Target, a CzcE family metal-binding protein from Pseudomonadota (the sequence may be one domain of it): MTPTQRAALFGSPAPVPTATRTITLASGMKYVNVNSGETVAFKAEAQTVAWTFLESIQGTSVRMSTILPDIPESQGIWVHVSRSKLLTP

Starting binder, a 65-residue minibinder: PSYENVEKYLPPDEPPMPAIRRLARFLLREGYSIDEVARILYKNIFGNMFQSEEELKEEIERLLQ

In silico complex, binder last:
């Protein structure tokens, strides 16, 4: 599976202005949380990129570097995608 | 109470929900209350993942069912 195909399992790139919140990536950061279906901007030193997360029925965790492989600050960070409130009782 | 360096019990690259469950169980066995566990883990490891210590406490309770 290519890096682009692997990232697509978790969502798609989005325009930065469509993000409803920004997470600034910092040294020592290990874990962050996002909601299913959310568009989040990730602010790094050199650039800001936004991602729209797919709905996850059970919730899932993915390495941020899987989604943002071109962002050095993404290394070592896990993203937890909270379970979907639209697809669960 | 404070548990300095609780990060030393976190292997590099453990997914977040298993890590919360394992560390919470460890701290409870050491004699900390659930409130103290939530505070320690929030302040030292998971503060970027939850809105508050209370939110993390609720997740810990869910994971330990």
């Amino acid at each position: 599976m290519t890096p682009t195909q692997r990232a697509a399992l978790f969502g798609s790139p989005a325009p930065v202005p469509t993000a409803t919140r920004t997470i600034t990536l910092a040294s020592g950061m290990k874990y962050v949380n996002v909601n299913s279906g959310e568009t989040v901007a990730f602010k790094a030193e050199a650039q800001t990129v936004a991602w729209t997360f797919l709905e996850s029925i059970q919730g899932t965790s993915v390495r941020m570097s899987t989604i943002l492989p071109d962002i050095p600050e993404s290394q070592g960070i896990w993203v937890h995608v909270s379970r979907s409130k639209l697809l669960t009782p | 109470p404070s548990y300095e360096n609780v990060e030393k019990y976190l292997p590099p690259d453990e997914p977040p929900m298993p890590a919360i469950r394992r560390l919470a169980r460890f701290l409870l066995r050491e004699g900390y209350s659930i409130d103290e566990v939530a505070r320690i883990l929030y302040k030292n490891i998971f503060g970027n993942m939850f809105q508050s210590e209370e939110e993390l406490k609720e997740e810990i309770e869910r994971l330990l069912q």

All structures here are computed models, and whether each change helps or hurts binding is likewise a computational prediction that no measurement has confirmed.

## Mutant 1: L10->Q, P16->T, N48->A

What happens when three binder positions around the target's Y31 change together? L10, in a loop, rests against Y31. P16, at the start of helix 1, packs against the target's Y31, S61 and W78. N48, in a later loop, only grazes M29, Y31, V32 and N33.

The mutant is predicted to impair binding, so the starting design remains the current lead. The model finds no reliable placement for the new side chains. Q10 and T16 are more polar than the residues they replace, which probably suits the contact with Y31 less well, but the three effects cannot be separated.

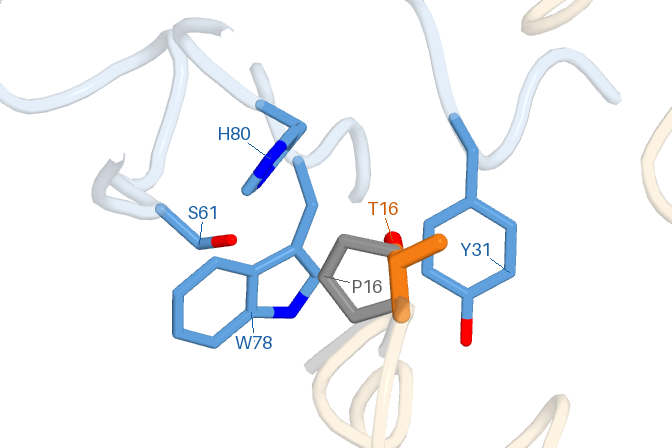
The P16->T mutation laid onto the earlier pose, with the old side chain in gray, the new one in orange and target residues Y31, S61, W78 and H80 in blue. Dashes in these pictures mark polar contacts in a single prediction; the text counts only contacts that most of the models share.

## Mutant 2: E14->L, I45->L, E61->R

Does it matter which side chain sits at position 14, if the contact there comes from the backbone? The backbone of E14, in the loop before helix 1, hydrogen-bonds to the target's Y31. I45, in the second loop, packs against Y31 too, while E61, in helix 3, has no steady target contact.

This mutant is predicted to improve binding and becomes the current lead. L14 keeps the backbone hydrogen bond, and L45 now reaches K30 as well as Y31. That wider contact may contribute, though the gain belongs to the set; R61 still touches nothing steadily.

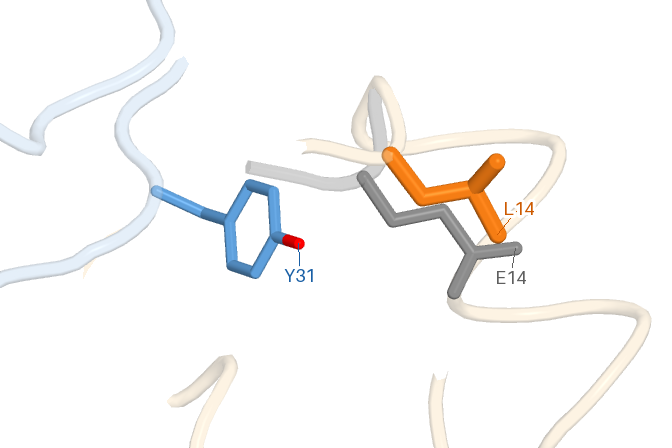
The E14->L mutation beside target residue Y31.

## Mutant 3: L10->S, L14->W, F46->L

Can the binder rearrange its surroundings of Y31? In the current lead, L10 lightly touches Y31, L14 holds it through a backbone hydrogen bond, and the aromatic ring of F46, in the second loop, packs against it.

Predicted affinity falls sharply, and the lead stays as it was. No trustworthy pose emerges, so no new contacts can be read. One plausible reason is size: S10 and L46 are smaller than the residues they replace, and W14 is much bulkier. Which mutation does the harm remains open.

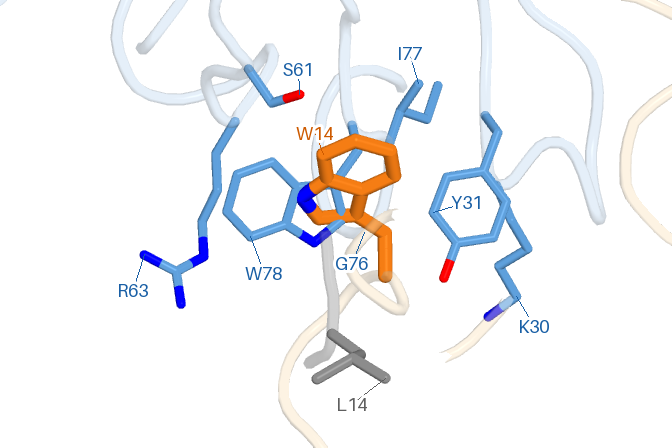
The L14->W mutation laid onto the earlier pose, near target residues K30, Y31, S61, R63, G76, I77 and W78.

## Mutant 4: D13->S

What is a single negative charge worth here? D13, in the loop before helix 1, forms a salt bridge with the target's R63 and a hydrogen bond to the target's W78. Serine is polar but uncharged.

The mutant is expected to be a much weaker binder, and the lead is kept. The model no longer settles on a confident arrangement. Because this mutation stands alone, the loss can be assigned to it, and the likely reason is that serine cannot form a salt bridge with R63.

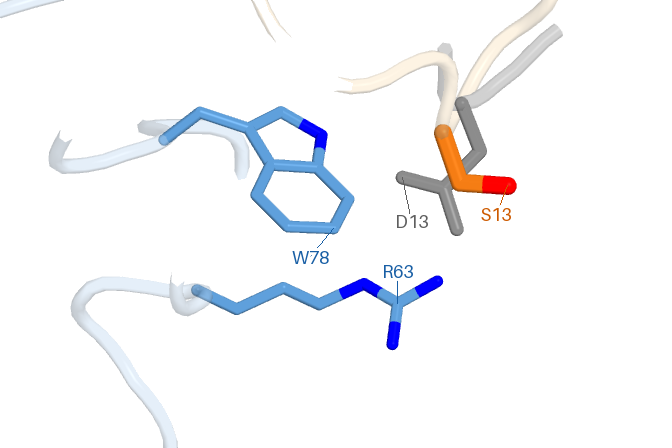
The D13->S mutation laid onto the earlier pose, beside target residues R63 and W78.

## Mutant 5: L14->Q, F46->I, M49->H

How much change can the two loops absorb at once? L14 offers its backbone to Y31, and F46 packs against the same tyrosine. M49, near the end of the second loop, covers more ground, packing against the target's Y31, V32, N33 and H80.

A large loss of affinity is predicted, and the lead is unchanged. The binding pose is no longer dependable. I46 lacks the aromatic ring of phenylalanine and H49 is more polar than methionine, so either could weaken the packing; this mutant alone cannot say which matters.

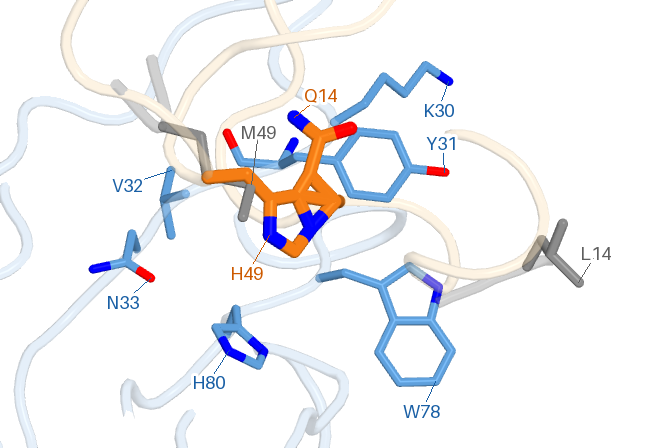
The M49->H and L14->Q mutations laid onto the earlier pose, near target residues K30, Y31, V32, N33, W78 and H80.

## Mutant 6: E7->Y

Does a residue at the margin of the interface matter? E7, in the binder's first loop, barely reaches the target's K30. Tyrosine exchanges its negative charge for an aromatic ring.

The mutant is predicted to impair binding severely, so the lead stands. No confident pose is available to show what Y7 would touch. Losing a negative charge near the positive K30 may play a part, but so slight a contact does not really explain so large a drop.

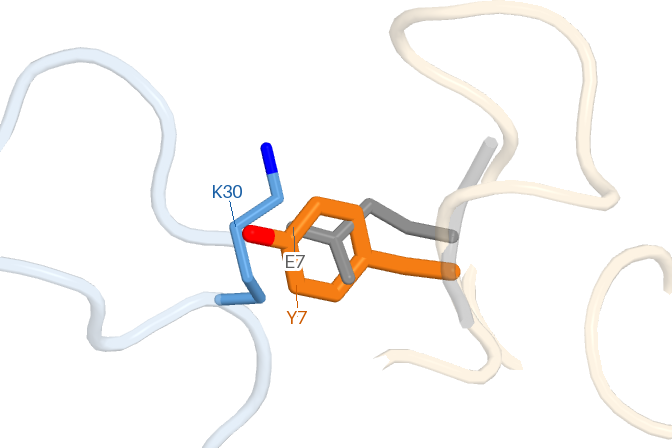
The E7->Y mutation beside target residue K30.

## Mutant 7: E7->R

And if the charge at position 7 is reversed instead of removed? The starting point is the same: E7 of the binder, just within reach of K30 on the target. Arginine brings a positive charge.

Again predicted affinity drops a long way, and the lead does not change. The model offers no reliable contacts for R7. Two positive charges near each other should repel, which fits the direction of the result; its size is still more than the faint original contact accounts for.

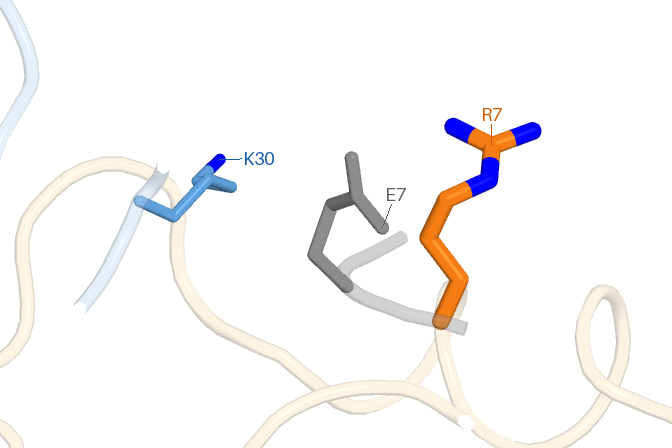
The E7->R mutation beside target residue K30.

## Mutant 8: F46->Y

Is any aromatic ring good enough against Y31? F46 packs against that target residue from the second loop. Tyrosine keeps the ring and adds one hydroxyl group, a small change on paper.

It is expected to be a far weaker binder, and F46 remains in the lead. The pose becomes unreliable, so the fate of the contact with Y31 cannot be seen. The added hydroxyl is the only difference, so its polarity or extra bulk is probably poorly tolerated at this spot.

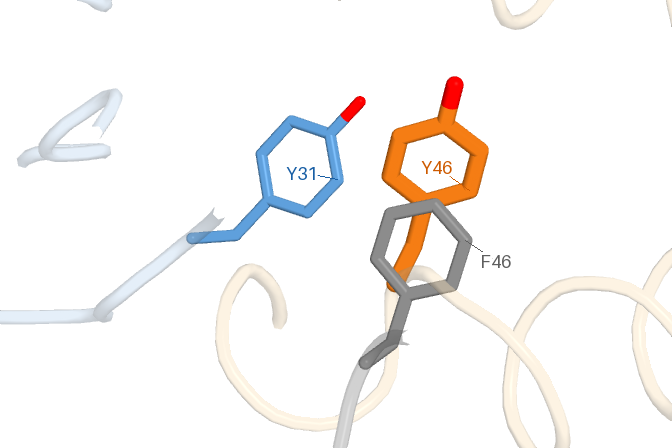
The F46->Y mutation beside target residue Y31.

## Mutant 9: D13->G, M17->I, L45->V

What if three contact residues all become smaller or differently shaped? D13 carries the salt bridge with R63 and the hydrogen bond to W78. M17, in helix 1, packs against the target's H80, and L45 packs against K30 and Y31.

Binding is predicted to suffer badly, and the lead holds. None of the replacements has a confident position. G13 has no side chain with which to pair with R63, a likely contributor given what D13->S did alone. The shares of I17 and V45 stay unknown.

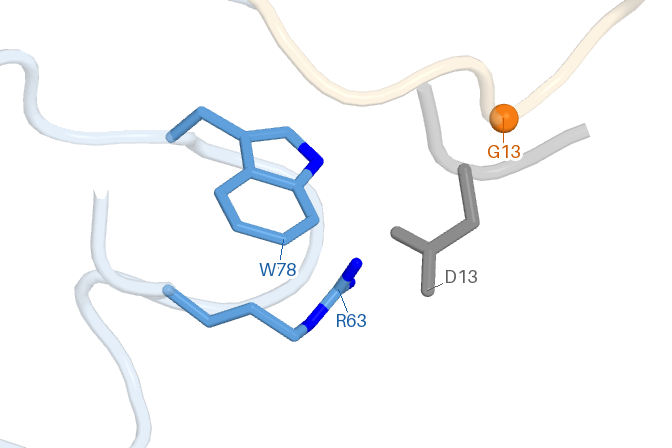
The D13->G mutation beside target residues R63 and W78.

## Mutant 10: L14->Q

What does position 14 do when it changes by itself? In the lead, the backbone of L14 hydrogen-bonds to Y31. Glutamine swaps a greasy side chain for a polar one.

The mutant is predicted to improve binding and becomes the current lead. Q14 keeps the same backbone hydrogen bond, so the contacts do not reveal where the gain comes from. The result also looks back to mutant 5: L14->Q alone is not harmful there, which points to F46->I, M49->H or the combination.

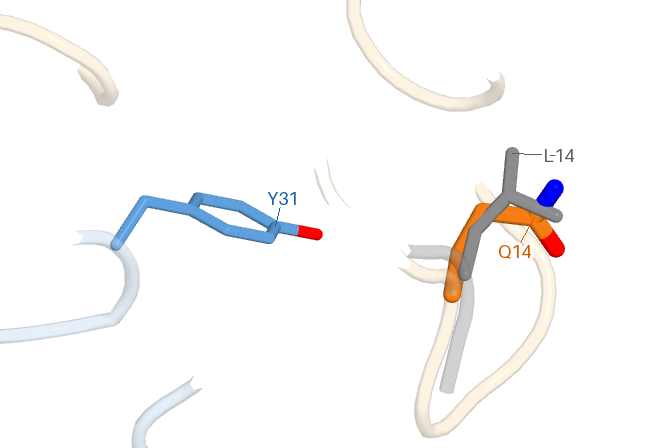
The L14->Q mutation beside target residue Y31.

## Mutant 11: Q14->L, G47->E, N48->Y

Can leucine return to position 14 if its neighbors across the interface change too? Q14 contributes its backbone hydrogen bond to Y31. In the second loop, G47 has no steady target contact, and N48 packs against the target's M29.

Predicted affinity rises, and this mutant takes over as the current lead. L14 retains the backbone bond, E47 still makes no steady contact, and Y48 stays packed against M29. Tyrosine offers M29 a larger, aromatic surface, which may help, but the three mutations share the credit.

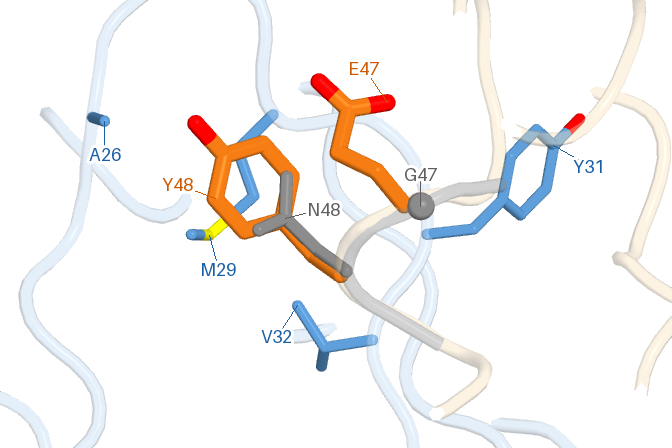
The N48->Y and G47->E mutations near target residues A26, M29, Y31 and V32.

## Mutant 12: P16->Y, M17->S, M49->G

How much depends on the packing formed by helix 1 and the second loop? P16 packs against Y31, S61, W78 and H80 of the target. M17 leans on H80, and M49 spans Y31, V32, N33 and H80.

The mutant is predicted to be a much poorer binder, so the lead is retained. Its pose cannot be trusted. S17 and G49 remove most of two greasy side chains, and Y16 is far bulkier than proline; lost packing is a reasonable explanation, though not one that can be divided among them.

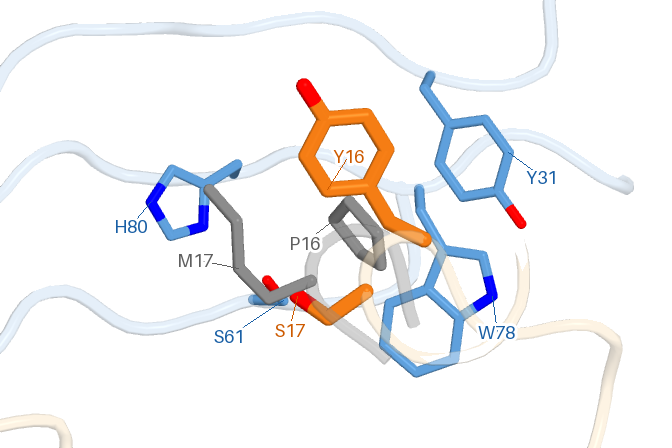
The P16->Y and M17->S mutations laid onto the earlier pose, near target residues Y31, S61, W78 and H80.

## Mutant 13: L10->I

Does the shape of a greasy side chain matter at the edge? L10, in the first loop, barely touches Y31. Isoleucine has the same size and the same greasy character, but branches differently.

The mutant is predicted to improve binding and becomes the current lead. Curiously, I10 no longer makes a steady contact with the target. The listed contacts therefore do not explain the gain, and it is safer to leave the cause open.

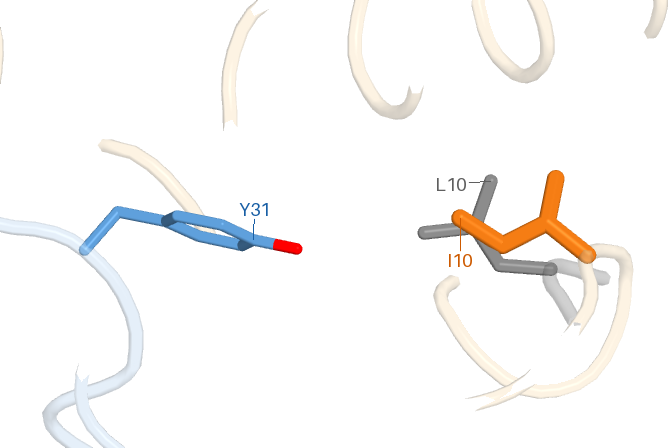
The L10->I mutation beside target residue Y31.

## Mutant 14: D13->W, P16->Y, M17->N

Could large aromatic residues take over around W78? D13 hydrogen-bonds to W78 and pairs with R63. P16 packs against Y31, S61 and W78, while M17 packs against H80.

Predicted affinity falls steeply, and the lead survives. No confident pose shows the new rings finding partners. W13 has no negative charge to offer R63, which matches the earlier losses at this position, but Y16 and N17 may add to the damage.

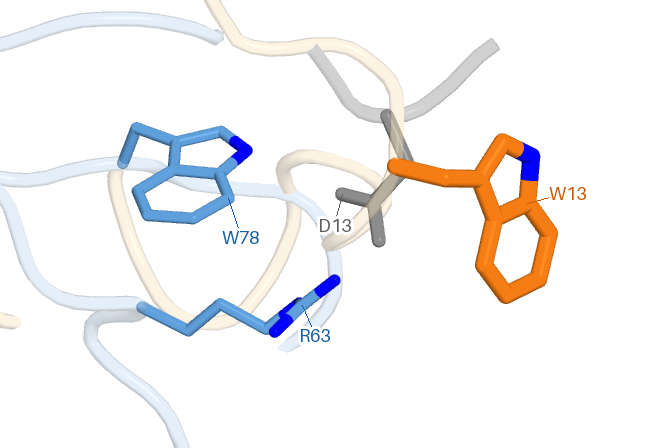
The D13->W mutation laid onto the earlier pose, beside target residues R63 and W78.

## Mutant 15: L14->K, A19->S, M49->P

Is position 14 open to a positive charge? The backbone of L14 now hydrogen-bonds to both Y31 and W78. A19, in helix 1, just brushes Y31, and M49 packs against Y31, V32, N33 and H80.

This mutant is expected to bind far more weakly, leaving the lead in place. The new contacts cannot be read with any confidence. P49 lacks methionine's long, flexible side chain, so lost packing is one likely cause; K14 and S19 cannot be judged separately.

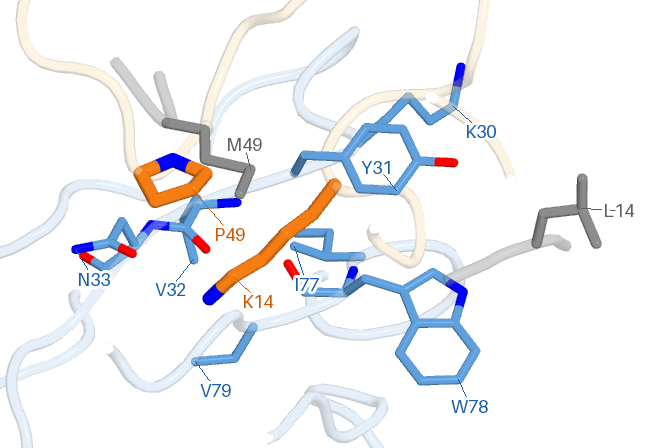
The M49->P and L14->K mutations laid onto the earlier pose, near target residues K30, Y31, V32, N33, I77, W78 and V79.

## Mutant 16: P15->R

What does W78 ask of the residue packed against it? P15, in the loop just before helix 1, is compact and lies against that target tryptophan. Arginine is long and positively charged.

On its own, this mutation is predicted to impair binding heavily, and the lead is unaltered. The model gives R15 no dependable position. Arginine is probably too large, or too highly charged, to replace proline's snug contact with W78.

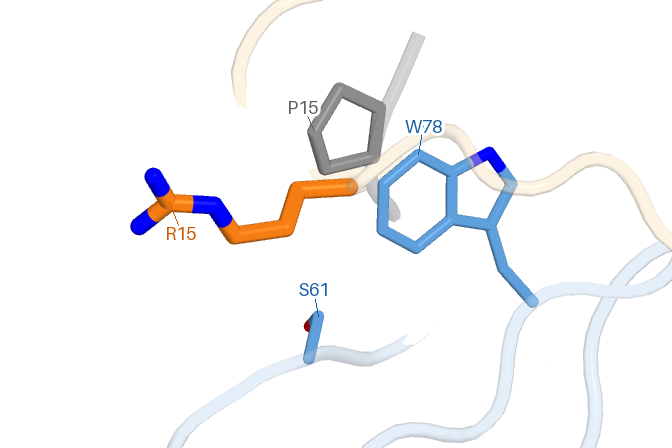
The P15->R mutation laid onto the earlier pose, beside target residues S61 and W78.

## Mutant 17: D13->A

If serine, a polar residue, is tested at position 13, what about a plain small one? D13 still holds its salt bridge with R63 and its hydrogen bond to W78. Alanine can form neither through its side chain.

A large fall in affinity is predicted, and D13 stays in the lead. There is again no confident pose. As with serine, the mutation is alone, and the missing negative charge opposite R63 is the simplest explanation.

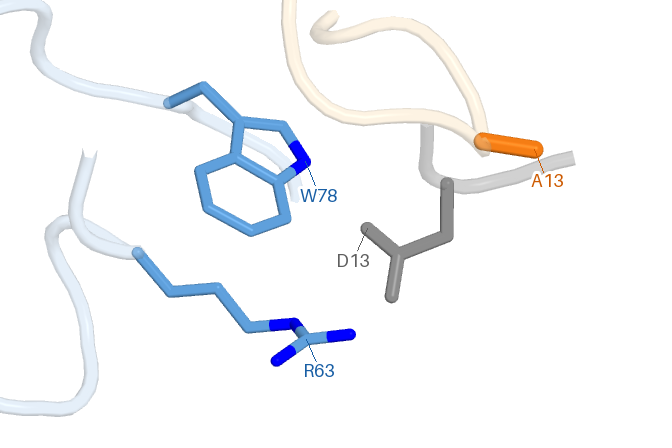
The D13->A mutation laid onto the earlier pose, beside target residues R63 and W78.

## Mutant 18: D13->H, L45->A, F46->L

Can histidine fill the role of D13 while the second loop is trimmed? D13 pairs with R63 and bonds to W78, L45 packs against K30 and Y31, and F46 packs against Y31.

The mutant is predicted to be a much weaker binder, and the lead is not replaced. Its interface cannot be placed reliably. H13 cannot supply a negative charge, while A45 and L46 offer less surface to Y31; all three may contribute.

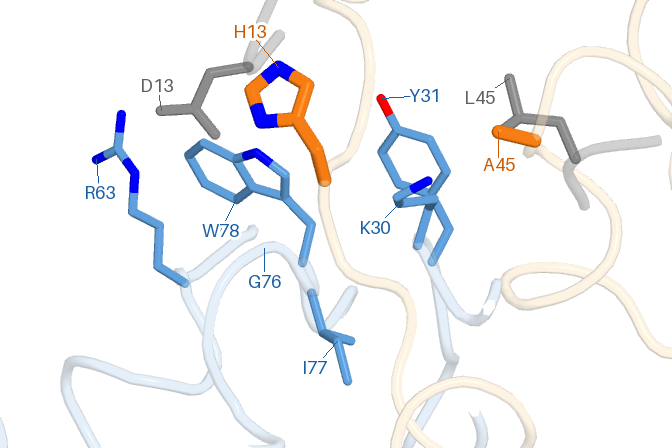
The D13->H and L45->A mutations laid onto the earlier pose, near target residues K30, Y31, R63, G76, I77 and W78.

## The overall best

Which design comes out on top? It is mutant 13, predicted to bind far better than the starting design. It carries L10->I, E14->L, I45->L, G47->E, N48->Y and E61->R: PSYENVEKYIPPDLPPMPAIRRLARFLLREGYSIDEVARILYKNLFEYMFQSEEELKEEIRRLLQ

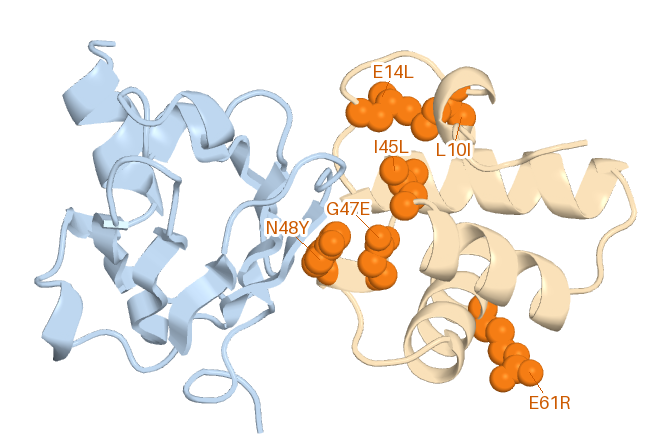
The whole final complex, with the target in pale blue, the binder in pale orange and the side chains that differ from the start as orange spheres.

## What this target wants from a binder

Where should a designer be strict? The predictions favor an aspartate at position 13, facing R63 and W78 of the target. Serine and alanine each fail alone there, and glycine, tryptophan and histidine fail in company. Phenylalanine at 46 looks nearly as demanding: even tyrosine alone is rejected, while isoleucine and leucine fail only in combinations. Proline at 15 suits W78, and arginine does not.

The greasy contacts at P16, M17 and M49 also seem worth keeping, since every mutant that changes them is predicted to do worse. That advice is softer, because none was changed alone. Leucine at 45 appears in a predicted gain, and smaller residues there appear only in losses, always alongside other mutations.

Where is there freedom? Position 14 works through its backbone, and leucine and glutamine both appear in improved designs; tryptophan and lysine appear only in failed combinations. Isoleucine is favored at 10, and tyrosine at 48 may help by covering M29. Glutamate at 7 is best left alone, even though its faint contact with K30 does not explain why.

In short, the predictions favor a negative charge for R63, compact greasy packing for W78, and an aromatic ring with greasy neighbors for Y31. They advise against removing that charge, or putting bulk or polarity into the tight contacts.